# Side-chain substitutions in a nanobody against a RelE/ParE family toxin

Target, a type II toxin-antitoxin system RelE/ParE family toxin: MRTIVFTPDAHDDIDTAHHWYEQRRAGLGATFESAIEAALAQVQRAPERLPLTVEPFRRVAVRRFPHHIYYRFDAQRIVVLLVFRTAQDPAKALGRLSAH

Starting nanobody, numbered sequentially along the chain: QVQLVESGGGLVQTGGSLRLSCAASGRTVSDYAVGWFRQAPGKEREFVSSITKSDGDTFYANSVKGRFTISRDNAKNTVYLQMNSLKAEDTAVYYCAAIRLLSFQLLKEETFVYWGQGTQVTVSS

In silico complex, binder last:
């Protein structure tokens, strides 16, 4: 299976979201982290089957949370680039992806 | 953001022991997986040991199994690396590193996001 690697941006997205969810309800951040891990397991099984956003970047929905995980992959690795709230402007996601 | 500070390095003779400390601040260390890495002069940084968050499962590089022990003291917000039976090849700068998620790849430096500045360990014969 491919190694999962997080850019600093992607990890900061997750850490920020975790903190925000914990402030709303104790334990919700842990639930969010479990949903992230489940989404990444889905990516590992078949990274090519998820929708392209713009070549070579793909995304996967985080179940029950309003986030998408943006990633790219090669034969060895899945690189998680962003974890982006779906309510935000899609042009902001594309702008952040272009730095990668 | 979690901040990590290593300490406990120094000069020790072959066969001796040291205990390294990775003190965490800003966040609770048990919310993170923590790893120890080392870099000898002119070599790439390599994995030494790691401990998972919550469950506290441990992993070791083959070169240190049976000699090194990683542990966590939640009351002191600190992760330790007990190093016994030290050899010349253990000479390196030792770094602790952390990541919040339960990573599937806690053996690779590229998966860790937060890093300390390192502590020097020198093993002389």
């Amino acid at each position: 299976m491919r190694t999962i690697v997080f850019t600093p941006d992607a990890h900061d997205d997750i850490d920020t979201a975790h903190h925000w969810y914990e402030q709303r309800r104790a334990g919700l951040g842990a639930t969010f982290e479990s949903a992230i891990e489940a989404a990444l397991a889905q990516v590992q099984r078949a990274p090519e089957r998820l929708p392209l956003t713009v070549e070579p970047f793909r995304r996967v929905a985080v179940r029950r949370f309003p986030h998408h995980i943006y990633y790219r992959f090669d034969a060895q690795r899945i690189v998680v680039l962003l974890v982006f709230r779906t309510a935000q402007d899609p042009a902001k996601a594309l702008g952040r992806l272009s730095a990668h | 953001q979690v901040q990590l500070v290593e300490s406990g390095g120094g000069l020790v003779q072959t066969g001796g022991s040291l205990r390294l400390s990775c003190a965490a601040s800003g966040r609770t260390v048990s919310d993170y997986a923590v790893g120890w890495f080392r870099q000898a002069p002119g070599k790439e940084r390599e994995f030494v040991s790691s401990i998972t968050k919550s469950d506290g499962d441990t992993f070791y590089a083959n070169s240190v199994k049976g000699r090194f022990t990683i542990s966590r003291d939640n009351a002191k917000n600190t992760v330790y690396l007990q190093m016994n039976s030290l050899k010349a090849e253990d000479t390196a700068v030792y770094y602790c590193a952390a990541i919040r998620l339960l990573s599937f790849q806690l053996l690779k430096e590229e998966t860790f996001v937060y890093w300390g500045q390192g502590t020097q360990v020198t093993v002389s014969s």

All structures and binding outcomes here are computed predictions, with no affinity measurements behind them.

## Design 1

Following L101->F, L102->H and T111->Y in the nanobody's CDR3, predicted binding is reduced. In the starting baseline, L101 nestles against target F6, I14, E33 and I36, the L102 backbone hydrogen-bonds to target E37, and T111 is peripheral. The variant cannot be placed reliably. Three aromatic rings may crowd the loop, but their effects are inseparable.

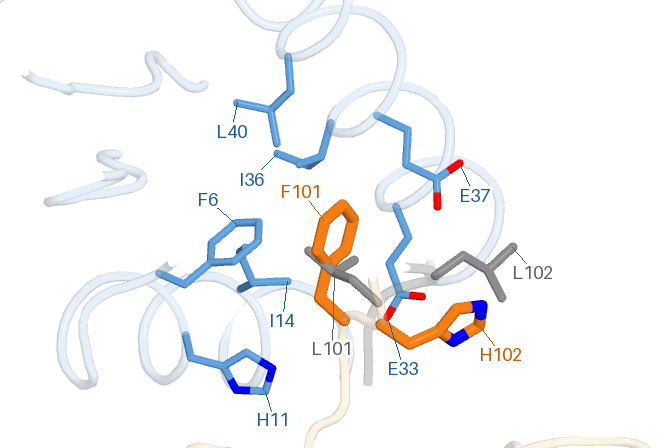
L101->F and L102->H near target F6, I14, I36 and E37, with old side chains gray, new ones orange and target residues blue. The close-ups each come from a single predicted structure, whose polar contacts are dashed; some don't hold up in repeat predictions, and the text doesn't count them.

## Design 2

If the binder is given V34->M in CDR1 and K53->S in CDR2, it is predicted to bind worse than the baseline. V34 has no lasting target contact, whereas K53 forms a salt bridge with target E33. Serine lacks the charge for that pairing, which may explain why no dependable binding arrangement emerges.

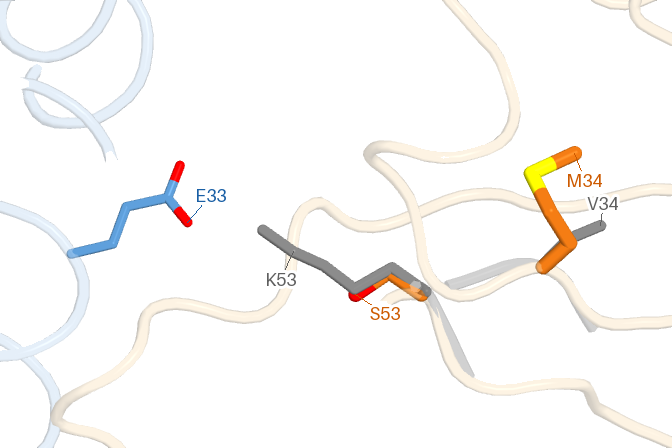
K53->S and V34->M, overlaid on the baseline pose, with target E33.

## Design 3

Through D57->N, I99->Q and L101->I, the binder's predicted affinity rises. CDR2 position 57 stays away from the target, and Q99 gives up the packing of I99 against target F6 and H11. I101 keeps the leucine's partners and adds target E37. Binder S103 takes over from L102 in hydrogen-bonding to E37, and binder Q105 reaches the backbone of target R2. The loop may be better seated, and all three substitutions enter the baseline.

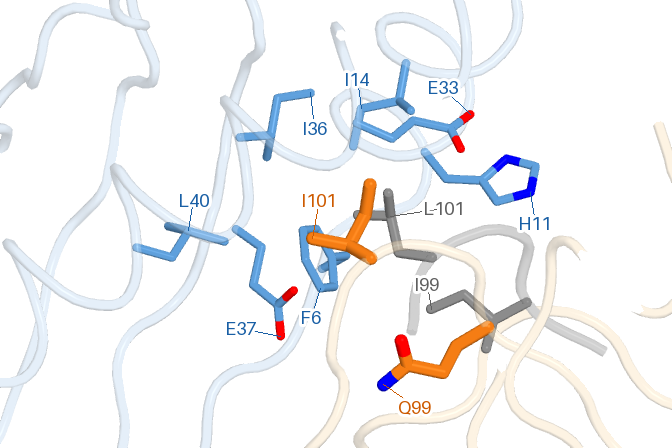
L101->I and I99->Q near target F6, H11, I14, I36 and E37.

## Design 4

The variant with F104->N and Y114->R, both in CDR3, is expected to bind much more strongly than the baseline. F104 rests against target I4 and E37, and Y114 against target H11, yet their replacements only graze the target. Meanwhile, binder Y32 gains a hydrogen bond to target D15, and binder R100 settles against H11 and D15. The benefit may therefore be indirect. Both substitutions are carried forward.

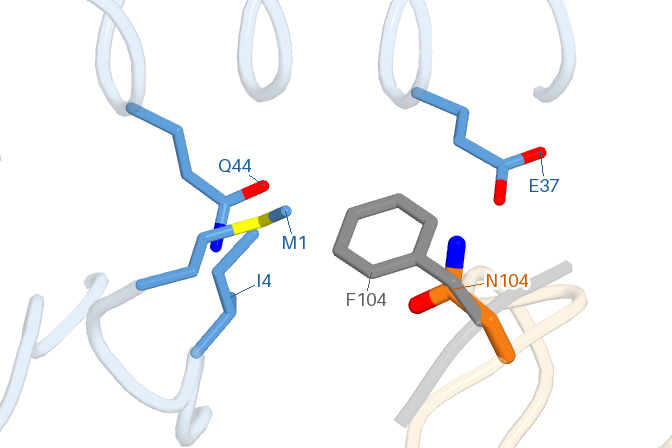
F104->N near target M1, I4, E37 and Q44.

## Design 5

Predicted affinity following I101->F and S103->T turns out far lower. F101 touches the same target residues as isoleucine, but T103 loses the serine's backbone and side-chain hydrogen bonds to target E37. Threonine retains a hydroxyl, so its extra methyl or the nearby ring may disturb the geometry.

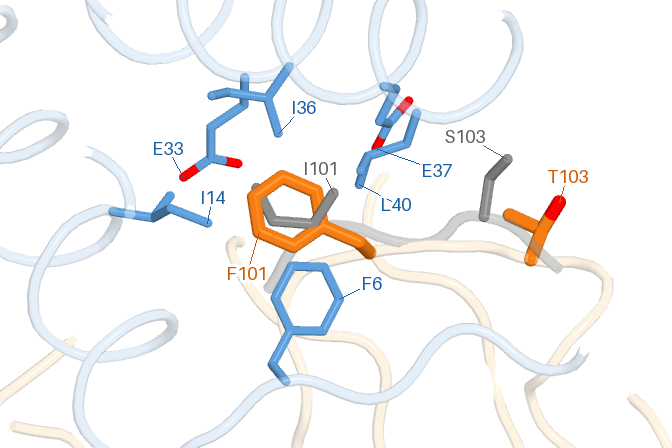
I101->F and S103->T near target F6, I36, E37 and L40.

## Design 6

For predicted binding, the combination of D31->E, Y32->H and R114->Q is very harmful. CDR1 residue D31 only brushes target H18, as R114 does target H11, but Y32 hydrogen-bonds to target D15. The shorter histidine may be unable to reach that carboxylate, although the modelled complex is too uncertain to show this.

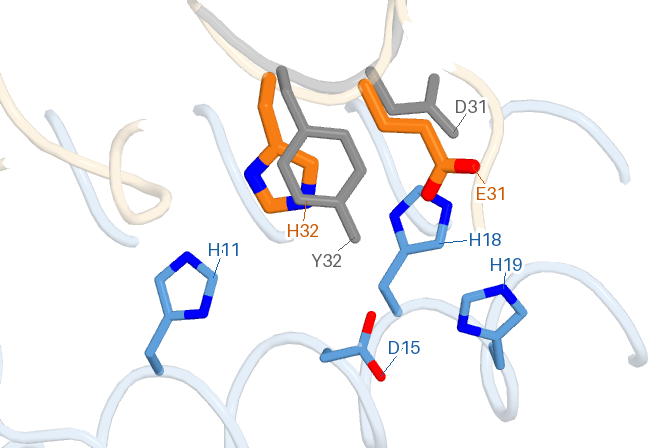
D31->E and Y32->H, overlaid on the baseline pose, near target D15 and H18.

## Design 7

Following L102->A, Q105->N and V113->N in CDR3, computed binding is greatly reduced. Alanine loses the leucine's packing against target I4 and F6. N105, one carbon shorter than glutamine, loses hydrogen bonds to the backbone of target R2 and I4, and binder S103 releases target E37. New bonds from binder N113 and N104 to the target backbone evidently do not compensate.

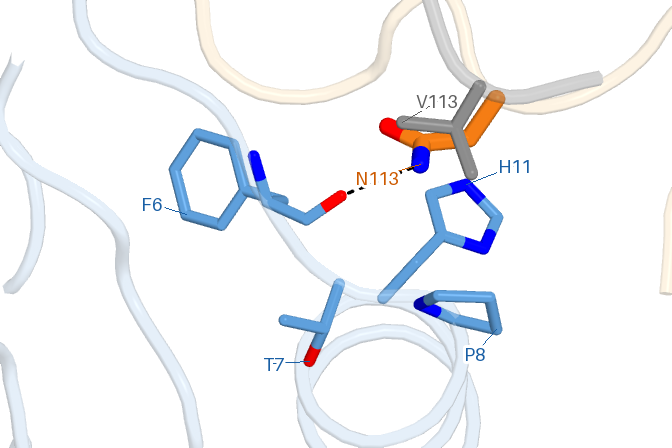
V113->N near target F6, T7, P8 and H11.

## Design 8

If the binder is given V113->N and R114->S, it is predicted to bind about as well as the baseline, which is retained. N113 keeps the valine's contact with target H11 and hydrogen-bonds to the backbone of target F6, perhaps offsetting the lost bond between binder Y32 and target D15. Position 114 remains marginal. Since N113 is tolerated here, the shortened side chains at 102 and 105 are the likelier problem in Design 7.

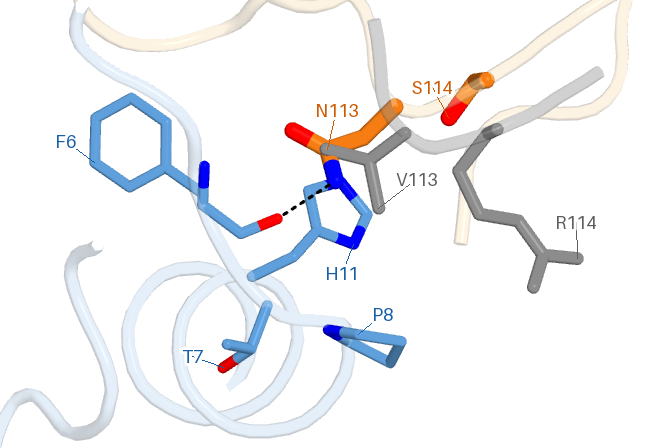
V113->N and R114->S near target F6, P8 and H11.

## Design 9

Through Y32->R and S103->F, the binder's predicted affinity falls sharply. The substitutions remove hydroxyls that bond to target D15 and E37, respectively, and no reliable complex is obtained. Arginine could in principle pair with D15, but the bulky phenylalanine side chain cannot replace the serine's hydrogen bond.

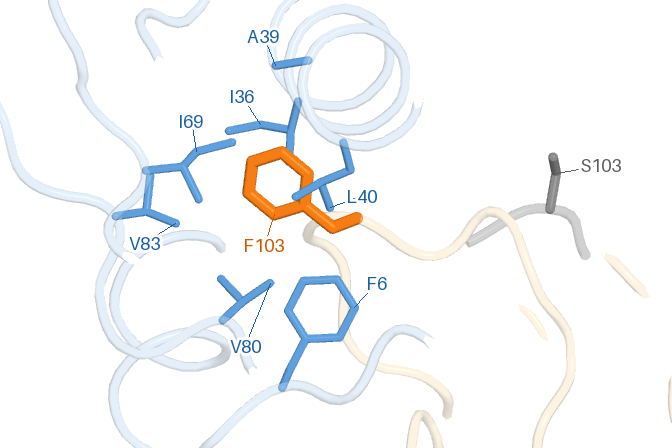
S103->F, overlaid on the baseline pose, near target F6, I36 and L40.

## Design 10

The variant with R100->H and I101->M is expected to bind far more weakly than the baseline. R100, in CDR3, forms salt bridges with target D15 and E33 and hydrogen bonds with target H11 and H18. Histidine, shorter and mostly uncharged, keeps only some packing. M101 touches just target E33, leaving the hydrophobic patch that isoleucine covers. Either loss could be costly.

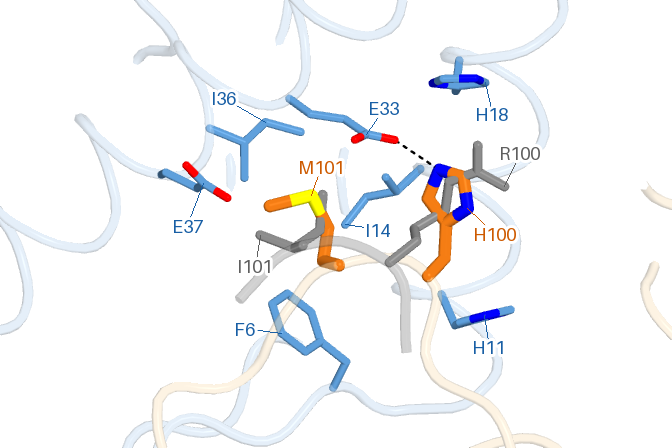
R100->H and I101->M near target F6, H11, I14, H18 and E33.

## Design 11

Predicted affinity following K108->M and R114->L turns out much lower. CDR3 residue K108 hydrogen-bonds to target T3, while R114 hardly meets target H11. Both positive charges give way to hydrophobic groups, and the binder's placement becomes uncertain. Because serine is tolerated at 114 in Design 8, the lost lysine bond or the added hydrophobicity seems likelier to matter than the arginine's charge.

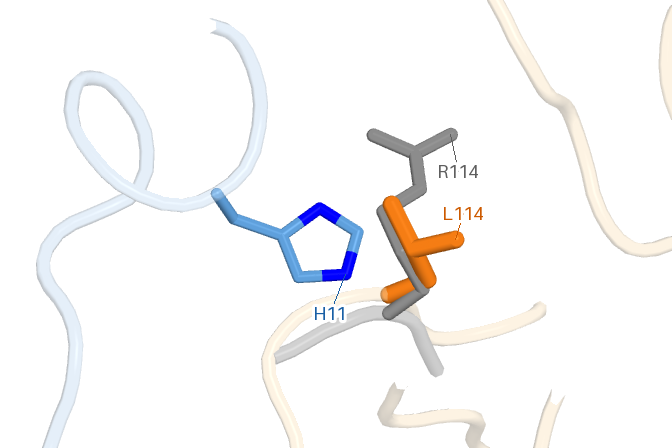
R114->L beside target H11.

## Design 12

For predicted binding, K53->G, I101->F and S103->A together are strongly detrimental. Glycine loses the salt bridge to target E33, and alanine loses the hydrogen bonds to target E37. F101 again preserves the isoleucine's contacts, so the missing polar interactions offer the simplest explanation, though the ring may contribute.

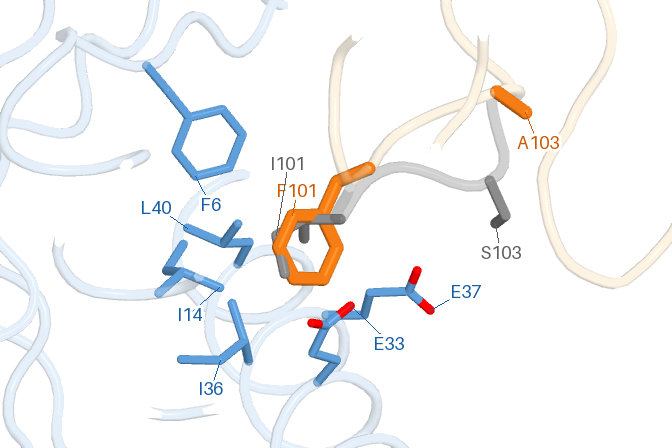
I101->F and S103->A near target F6, E33, I36 and E37.

## Design 13

Following R27->T, L102->S and V113->M, modelled binding is markedly reduced. In CDR1, threonine loses the arginine's salt bridge to target D15 and most of its contact with target H19. S102 trades packing on target I4 and F6 for a backbone bond to target E37, which binder S103 releases. M113 spreads from target H11 across F6, T7 and P8, but this wider contact apparently cannot cover the losses.

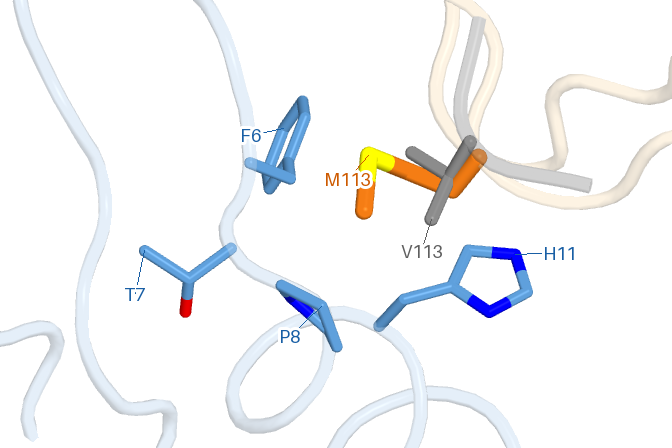
V113->M near target F6, T7, P8 and H11.

## Design 14

If the binder is given D31->N, Y32->N and R100->I, it is predicted to bind far worse. N31 gains a hydrogen bond to target H18, but N32 no longer reaches target D15. I100 packs against target H11 and I14 without either of the arginine's salt bridges. As in Design 10, packing alone seems a poor exchange for charge pairing.

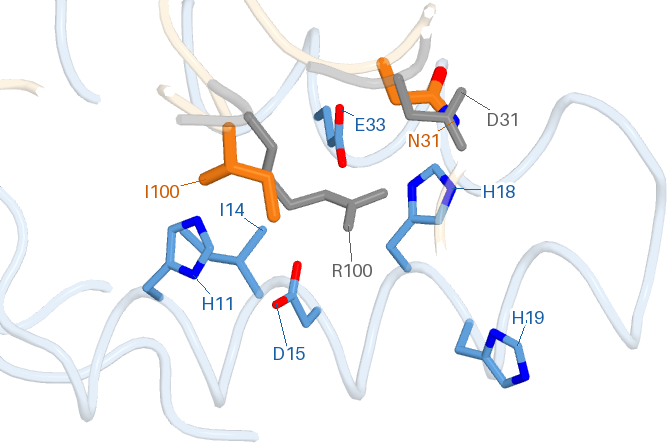
R100->I and D31->N near target H11, D15, H18 and E33.

## Design 15

Through I101->A and V113->W, the binder's predicted affinity falls. Alanine withdraws from target F6, I14 and I36, while tryptophan keeps the valine's contact with target H11. The binder shifts, with its K53 moving from target E33 to E37. This suggests that a substantial side chain at 101 helps fix the orientation.

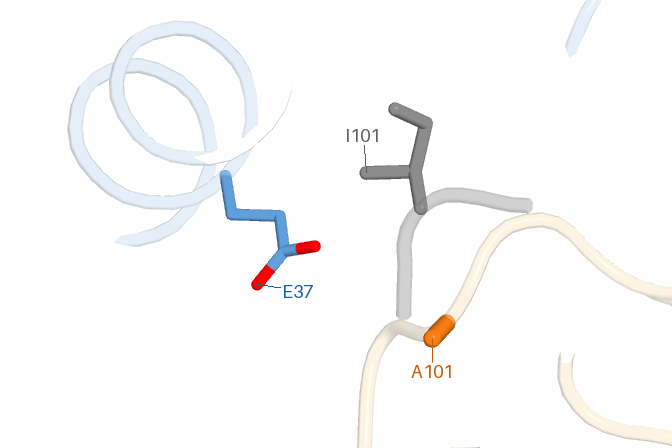
I101->A beside target E37, with the old binder overlaid on the new pose.

## Design 16

The variant with K53->R, Q99->V and I101->L is expected to bind on par with the baseline, which stays in place. R53 preserves the salt bridge to target E33, L101 keeps the isoleucine's partners, and V99 packs against target F6, which glutamine only skims. Conserving charge at 53 and aliphatic bulk at 101 appears compatible with this surface.

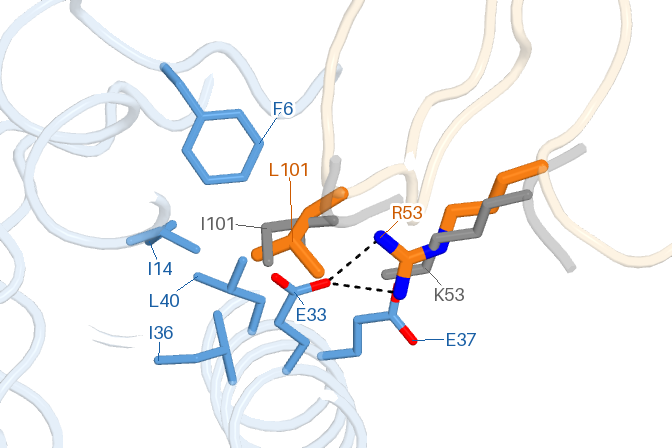
I101->L and K53->R near target F6, I14, E33 and I36.

## Design 17

Predicted affinity following Q99->V and L107->P in CDR3 turns out far higher. Position 99 only skims target F6 and H11 before and after, and 107 makes no persistent contact. Binder Q105 gains packing against target I4, while binder I101 and L102 lose some. These contacts do not explain the gain. Proline may stiffen the loop favorably, but it is never tested alone. Both substitutions join the baseline.

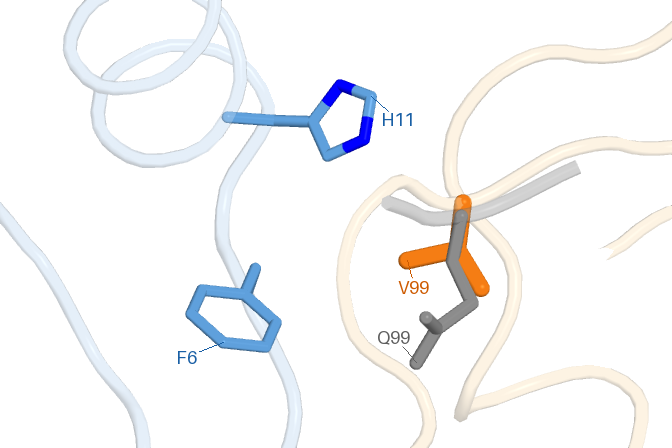
Q99->V near target F6 and H11.

## Design 18

For predicted binding, R27->Y, D31->Y and I101->V together are very damaging. Y27 loses the salt bridge to target D15, and the smaller V101 keeps only a faint contact with target F6. Y31 gains packing against target H18 and E33, but the binder shifts and its K53 again switches to target E37. As in Design 15, shrinking 101 may loosen the fit.

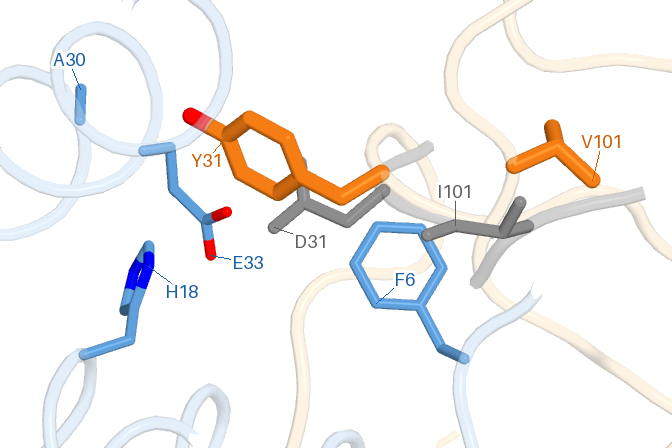
I101->V and D31->Y near target F6, H18 and E33, with the old binder overlaid on the new pose.

## The resulting nanobody

Design 17 is the best overall, with a confidently modelled interface and much stronger predicted binding than the start. It carries D57->N, I99->V, L101->I, F104->N, L107->P and Y114->R.

Final sequence: QVQLVESGGGLVQTGGSLRLSCAASGRTVSDYAVGWFRQAPGKEREFVSSITKSDGNTFYANSVKGRFTISRDNAKNTVYLQMNSLKAEDTAVYYCAAVRILSNQLPKEETFVRWGQGTQVTVSS

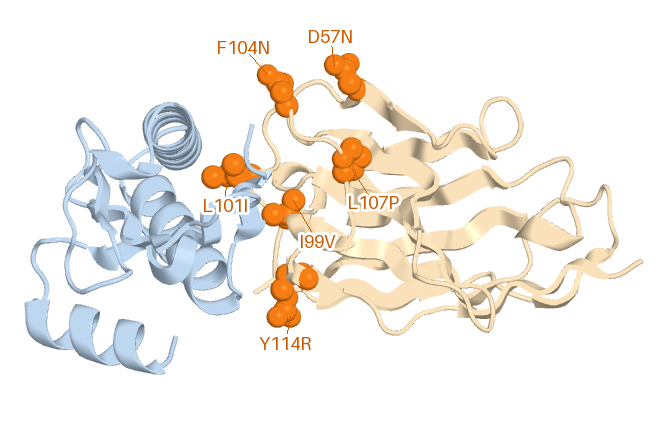
The final complex, with the target pale blue, the binder pale orange and the substituted side chains as orange spheres.

## What the predictions favor

Because substitutions come in groups, these preferences are inferences. The predictions favor positive binder side chains facing target D15 and E33: arginine at 27 and 100, and lysine or arginine at 53. They favor isoleucine or leucine at 101, against target F6 and I36, and hydroxyl groups from binder Y32 and S103 for target D15 and E37. Along the target's first strand, they favor retaining binder L102, Q105 and K108. Binder E110, never varied, pairs with target R77.

Binder positions 113 and 114 accept some polar replacements, and the largest predicted gains accompany N104 with R114, and V99 with P107, all of which have little direct contact. The predictions disfavor removing the charged anchors or hydroxyls, shrinking or enlarging 101, and trading salt bridges for extra packing.